# Reshaping a nanobody against a MarR family regulator

The target was a DNA-binding MarR family transcriptional regulator from Pseudorhizobium flavum.

Target sequence: MPDDVRISGPVMLVLSALGATRNGICGNEILLTTGLDSGSLDPVLTQLERDGWVESDWEDIDPSELERPKRRLYALSDLGRSKTEQLLANLFQFAG

Starting nanobody, numbered sequentially along the chain: EVQLVESGGGLVQPGGSLRLSCVGSGRTSGILIVGWYRQAPGQEPEFLARIFVIGTTQYADSVKGRFTISRDLAKSTVYLQMDYLKPEDTAVYYCNAAIFGDDEGAWGQGTQVTVSS

The predicted pose of the binder on its target:
Amino acid sequence: MPDDVRISGPVMLVLSALGATRNGICGNEILLTTGLDSGSLDPVLTQLERDGWVESDWEDIDPSELERPKRRLYALSDLGRSKTEQLLANLFQFAG
Amino acid sequence: EVQLVESGGGLVQPGGSLRLSCVGSGRTSGILIVGWYRQAPGQEPEFLARIFVIGTTQYADSVKGRFTISRDLAKSTVYLQMDYLKPEDTAVYYCNAAIFGDDEGAWGQGTQVTVSS
């Protein structure tokens, strides 16, 4: 049974955006960083969450203090970070 | 422990071209994204272009069609080709690397670009 995430260009872009920080980031920030549209981003996040590479949750902040709705934040799980590191070892050539 | 050094800045006439270089050294294997930014005196920093580890590029609308980001992996170098330069392109130009597992990333010290007759 194939248990691995299918690795595509959009998947690698999303993993790069999430891998650049340990903090959660919202979907809008992922769109801005990657240049993907929501039609491309939503399936990637769904796949990554389903396979346990990405976790998400609502901001833990009082909305009345923020003057805006809570945002959904996404981050790499420990599994996702491990898998991303593996993928980078196979791709990255920017070394001195 | 990634170090970035920019070079290639200088004085150029309007309509001219420059190519900036960003040379990386140290533990560069974790670099996810390399980007170019600029800051003019009294202005907020401005994103210009970025290149992802997989080779995909993205540009700010303000520079599309004039600026091109590229890389030479064998030299650990990312370039910014800047064509048809205008006086409003005058700024200090910085490269930045977003690094897997390192929330601070890395910034170069900057290189001055001055577009003036």

All the structures and binding effects that follow were predicted by computer, and none was measured.

## T28→V

We begin in the nanobody's CDR1, with T28→V. The threonine only grazed the target's F92.

This design scored about level with the parent, the best design so far, and the swap was dropped. Valine brushed F92 just as lightly. The two side chains are similar in shape, and apparently the hydroxyl mattered little here.

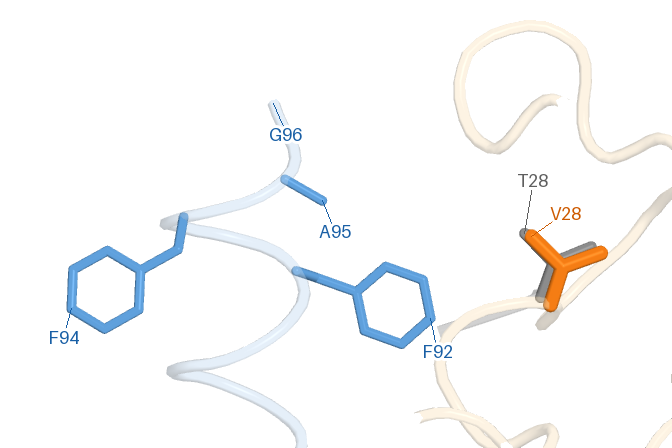
T28→V near the target's F92, with the old side chain in gray, the new one in orange and target residues in blue. Each close-up shows one of several predicted models, with close polar atoms joined by dashes; a bond that most other predictions lack is treated as absent in the text.

## D103→L

Over in CDR3, D103→L replaced an aspartate that lay against the target's R22 and hydrogen-bonded to its backbone.

The result scored below the parent. The complex could not be modelled with confidence, so we have no new contacts to inspect. A leucine side chain cannot form hydrogen bonds, and it lacks the negative charge that suits an arginine neighbor. Either loss may have counted.

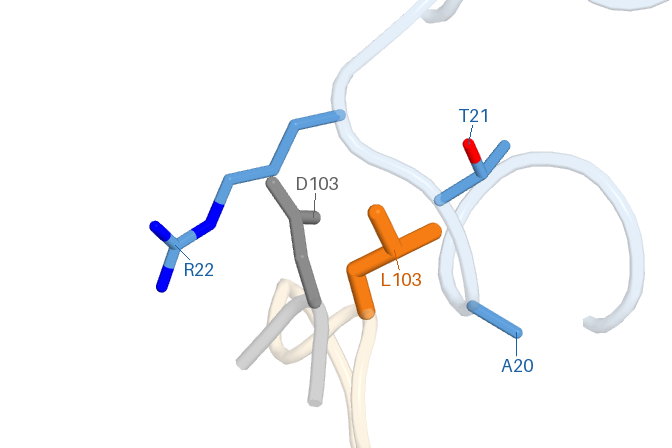
D103→L beside the target's A20, T21 and R22.

## F100→Y

Now take F100→Y, also in CDR3. The phenylalanine nestled among the target's G19, R81, T84, E85 and L88, all in helices.

With tyrosine, the design scored below the parent, and its placement on the target was uncertain. Notice that the only addition was a hydroxyl. Perhaps the site had no room for it, or offered no partner to make up for the water it would shed.

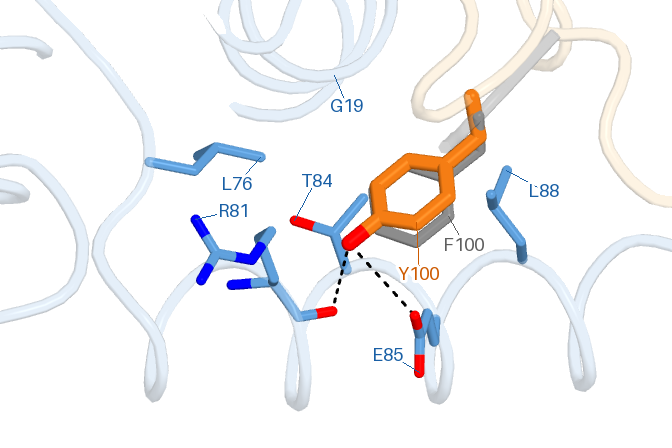
F100→Y among the target's G19, R81, T84, E85 and L88.

## I54→V

In CDR2, I54→V shortened a side chain that rested on the target's G9, M12 and L13.

The two versions scored about the same, so isoleucine stayed. Valine held on to M12 but no longer packed against G9 or L13. It seems that a slightly smaller hydrophobic residue could serve here, even with less reach.

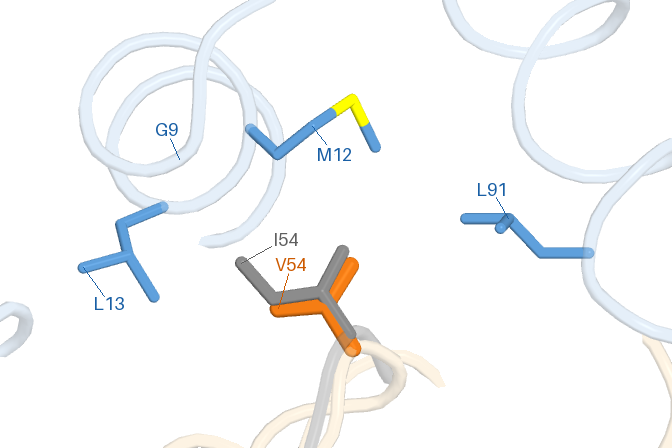
I54→V next to the target's G9, M12 and L13.

## L32→Q

Back in CDR1, L32→Q changed a leucine that sat against the target's S16, G19, A20 and L88.

This one scored far below the parent, and no reliable arrangement of the complex emerged. Think about that surface: small residues and a leucine, a natural bed for a hydrocarbon side chain. Glutamine would probably have buried a polar amide there without satisfying its hydrogen bonds.

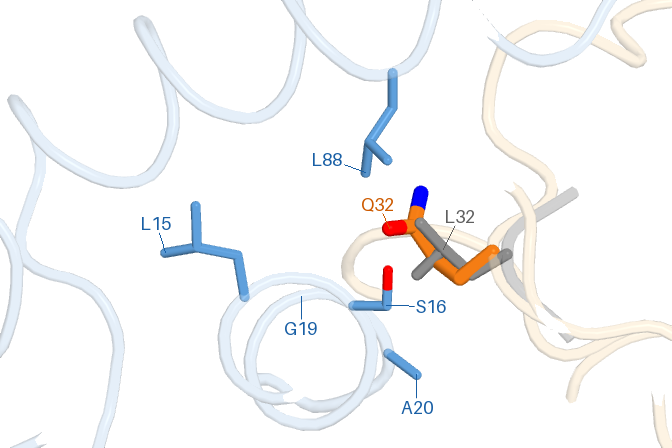
L32→Q facing the target's S16, G19, A20 and L88.

## S29→T

The swap S29→T added a methyl group to a CDR1 serine that leaned on the target's F92.

It scored on a par with the parent and was not kept. Threonine lay against F92 too, suggesting that the methyl could be accommodated but had little to offer.

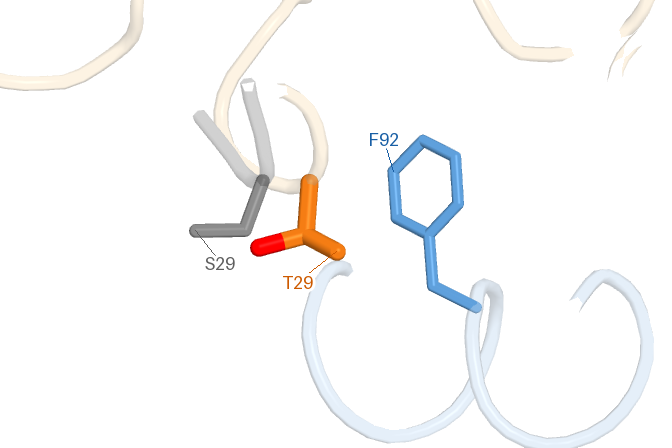
S29→T beside the target's F92.

## S29→I

At the same position, S29→I put a larger, wholly nonpolar side chain in place of the serine touching the target's F92.

The design scored far below the parent, with no trustworthy binding geometry. Threonine had been tolerated, so branching alone is an unlikely cause. Isoleucine may have been too bulky, or the loop may have depended on the hydroxyl that serine and threonine share.

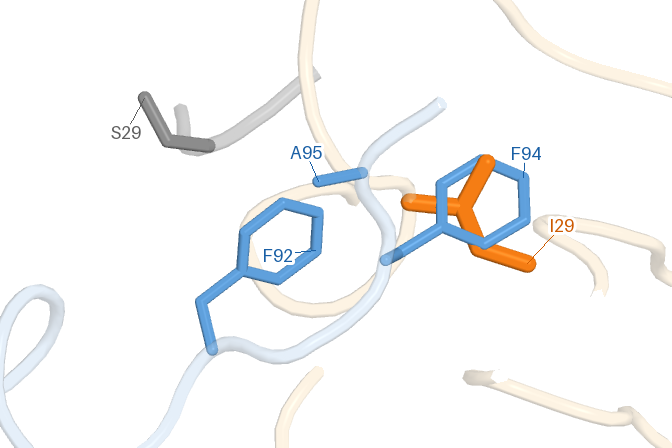
S29→I, overlaid on the parent's pose, near the target's F92, F94 and A95.

## G101→N

Next came G101→N in CDR3. The glycine made only glancing contact with the target's G19, R22 and R81.

Asparagine scored above the parent, and this design became the new parent. In the model, the backbone of N101 hydrogen-bonded to the backbone of the target's G19 and also to R22, and the residue formed a hydrogen bond with R81. A neutral amide suits arginine-rich surroundings, and replacing a flexible glycine may also have steadied the loop.

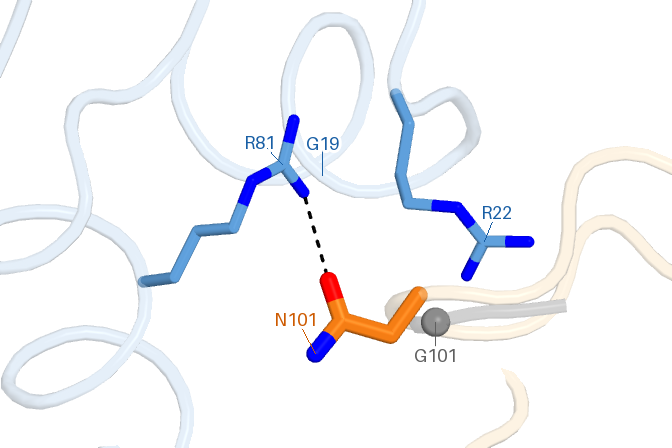
G101→N with the target's G19, R22 and R81.

## G30→R

With N101 in place, G30→R changed a CDR1 glycine that had no consistent contact with the target.

This design scored above the parent and took over from it. The arginine reached the target's E85 and formed a salt bridge. The likely explanation is that a long, positive side chain found an acidic partner that glycine had no way to engage.

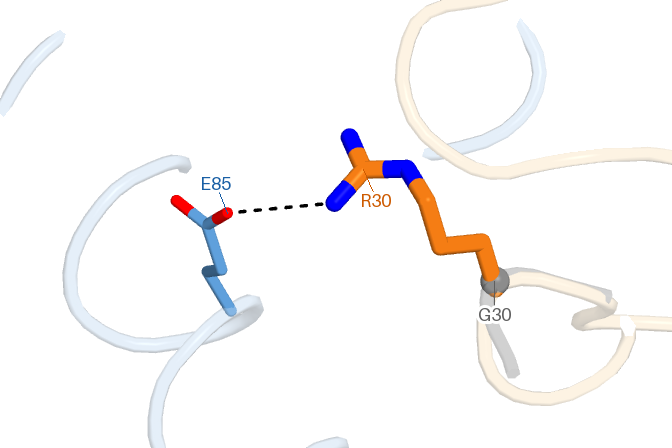
G30→R and the target's E85.

## A98→G

The parent now carried R30 and N101. In its CDR3, A98→G removed the methyl of an alanine that just brushed the target's A20.

The score hardly moved, and alanine was retained. Glycine stayed in faint contact with A20, while a separate contact, between the nanobody's framework residue L73 and the target's A95, disappeared. Neither that contact nor the methyl appears to have carried much weight.

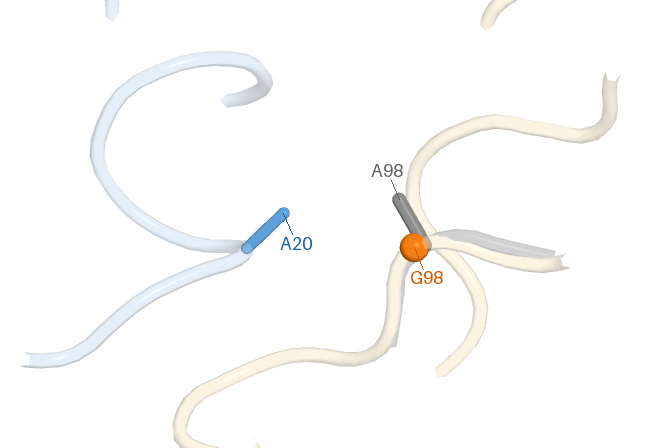
A98→G near the target's A20.

## F100→G

With F100→G, we remove the whole ring that had packed against the target's G19, R81, T84, E85 and L88.

The design scored far below the parent and could not be placed reliably on the target. Glycine presumably left a hollow and loosened CDR3. Put this beside the tyrosine result, and the site seems to favor a ring that fills it without bringing a polar tip.

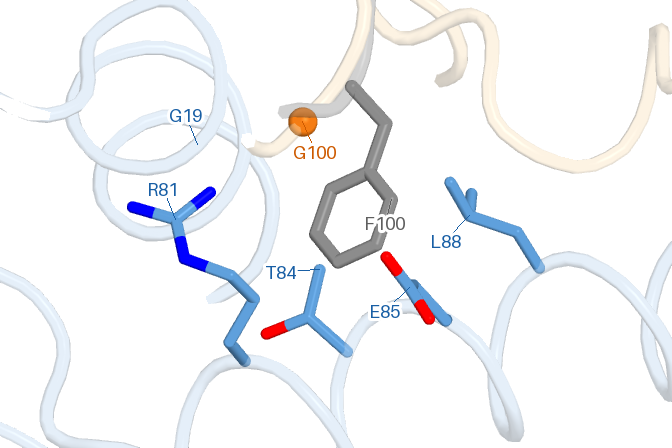
F100→G among the target's G19, R81, T84, E85 and L88.

## I99→V

One position earlier, I99→V trimmed an isoleucine that only skimmed the target's G19 and A20.

Valine scored much like the parent and was not adopted. It made the same marginal contacts, so the lost carbon had probably contributed little to the interface.

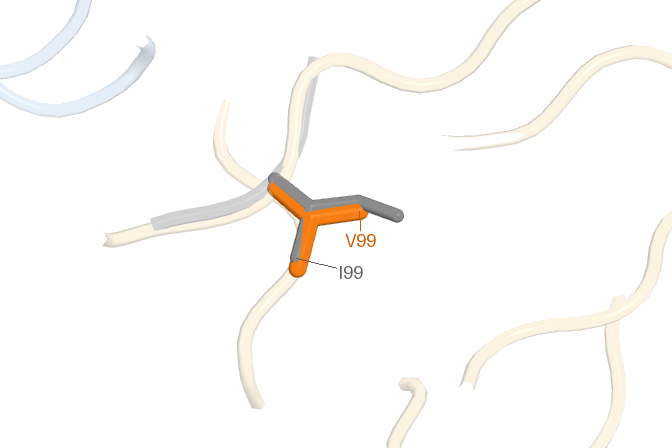
I99→V, with no target residue near enough to be drawn.

## S29→T alongside R30 and N101

Here S29→T was made in the parent that had arginine next door. The serine still rested on the target's F92.

The design scored level with the parent, and serine remained. Threonine kept the F92 contact, while the nanobody's L73 lost touch with the target's A95. So a small, hydroxyl-bearing residue was acceptable in both backgrounds.

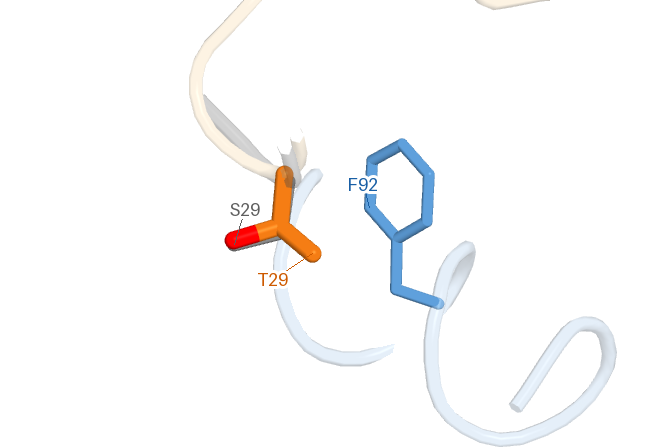
S29→T in the R30/N101 background, beside the target's F92.

## N101→R

Consider now N101→R. In this parent, the asparagine had a backbone-to-backbone hydrogen bond with the target's G19 and a hydrogen bond to R81.

Arginine scored far below the parent. The backbone bond to G19 survived, but the bond to R81 was gone, and the new side chain lay against the target's R22 and R81, close to the positive charge of the latter. The nanobody's L73 also left the target's A95, although that had happened before at no evident cost. Charge repulsion is the more plausible cause: the residue that suited a spot near a glutamate was now sitting among other arginines.

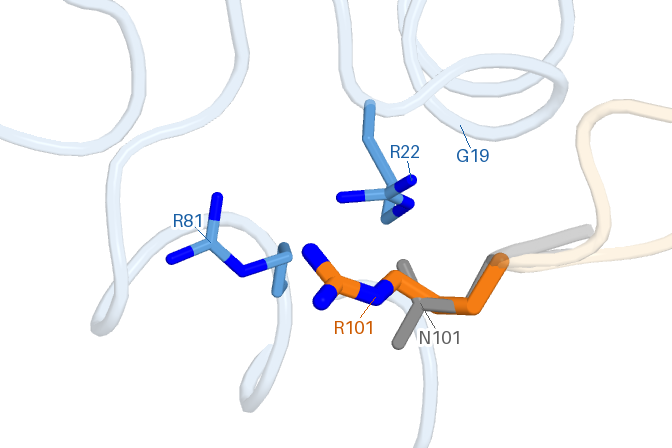
N101→R with the target's G19, R22 and R81.

## Q58→V

In CDR2, Q58→V replaced a glutamine that hydrogen-bonded to the backbone of the target's L32.

The design scored above the parent, and the swap was carried forward. Valine gave up the hydrogen bond and packed against the target's G35, in a loop. The contact between the nanobody's L73 and the target's A95 was again absent. A compact, nonpolar side chain may fit well over the exposed backbone of a glycine, and a hydrogen bond from a flexible glutamine may have been worth little. Still, the contacts alone do not fully explain the gain.

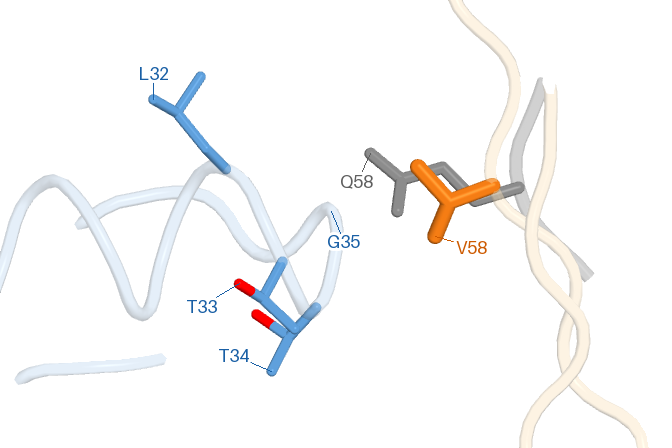
Q58→V near the target's L32, T33, T34 and G35.

## T28→I

On the parent carrying R30, V58 and N101, T28→I enlarged the CDR1 threonine that grazed the target's F92.

The two scored about alike, and threonine was kept. Isoleucine, like valine before it, made only slight contact with F92. This position was probably too peripheral for extra hydrophobic bulk to help.

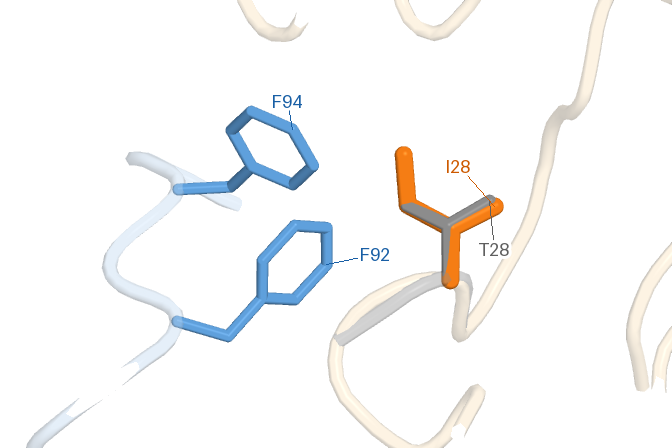
T28→I near the target's F92 and F94.

## What this target wants from a binder

The best design overall was G30→R/Q58→V/G101→N. It scored far above the starting nanobody, and its interface was predicted with confidence.

Final sequence: EVQLVESGGGLVQPGGSLRLSCVGSGRTSRILIVGWYRQAPGQEPEFLARIFVIGTTVYADSVKGRFTISRDLAKSTVYLQMDYLKPEDTAVYYCNAAIFNDDEGAWGQGTQVTVSS

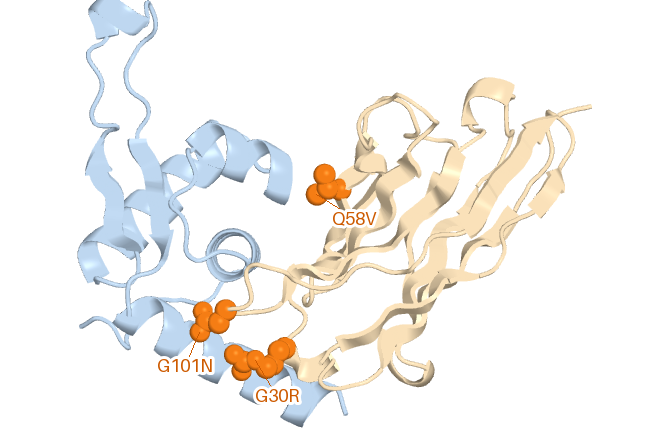
The whole final complex, with the target in pale blue, the nanobody in pale orange and the side chains that differ from the start as orange spheres.

So what should we take away? The predictions favor a hydrophobic center on the target's helices. The nanobody's L32 covered the target's S16, G19, A20 and L88, and its F100 filled the site lined by G19, R81, T84, E85 and L88. Leucine and phenylalanine were preferred over every alternative tried there. The nanobody's I33, F52, V53 and T56 extended the packing over the target's L13, S16, L88, L91 and F92, and its R50 bonded to the backbone of the target's L32 and T33, but none of these was varied.

Around that center, the predictions favor side chains matched to their neighbors. On the nanobody, that means arginine at 30 for the target's E85, a neutral amide at 101 for R81, aspartate at 103 for the loop at T21 and R22, and a compact valine at 58 over G35. Position 29 suited serine or threonine, while 28, 54, 98 and 99 tolerated the modest changes tried.

What the predictions argue against is a polar group or a hollow in the hydrophobic center, a bulky nonpolar residue at the nanobody's position 29, leucine in place of its D103, and a positive charge beside the target's R22 and R81.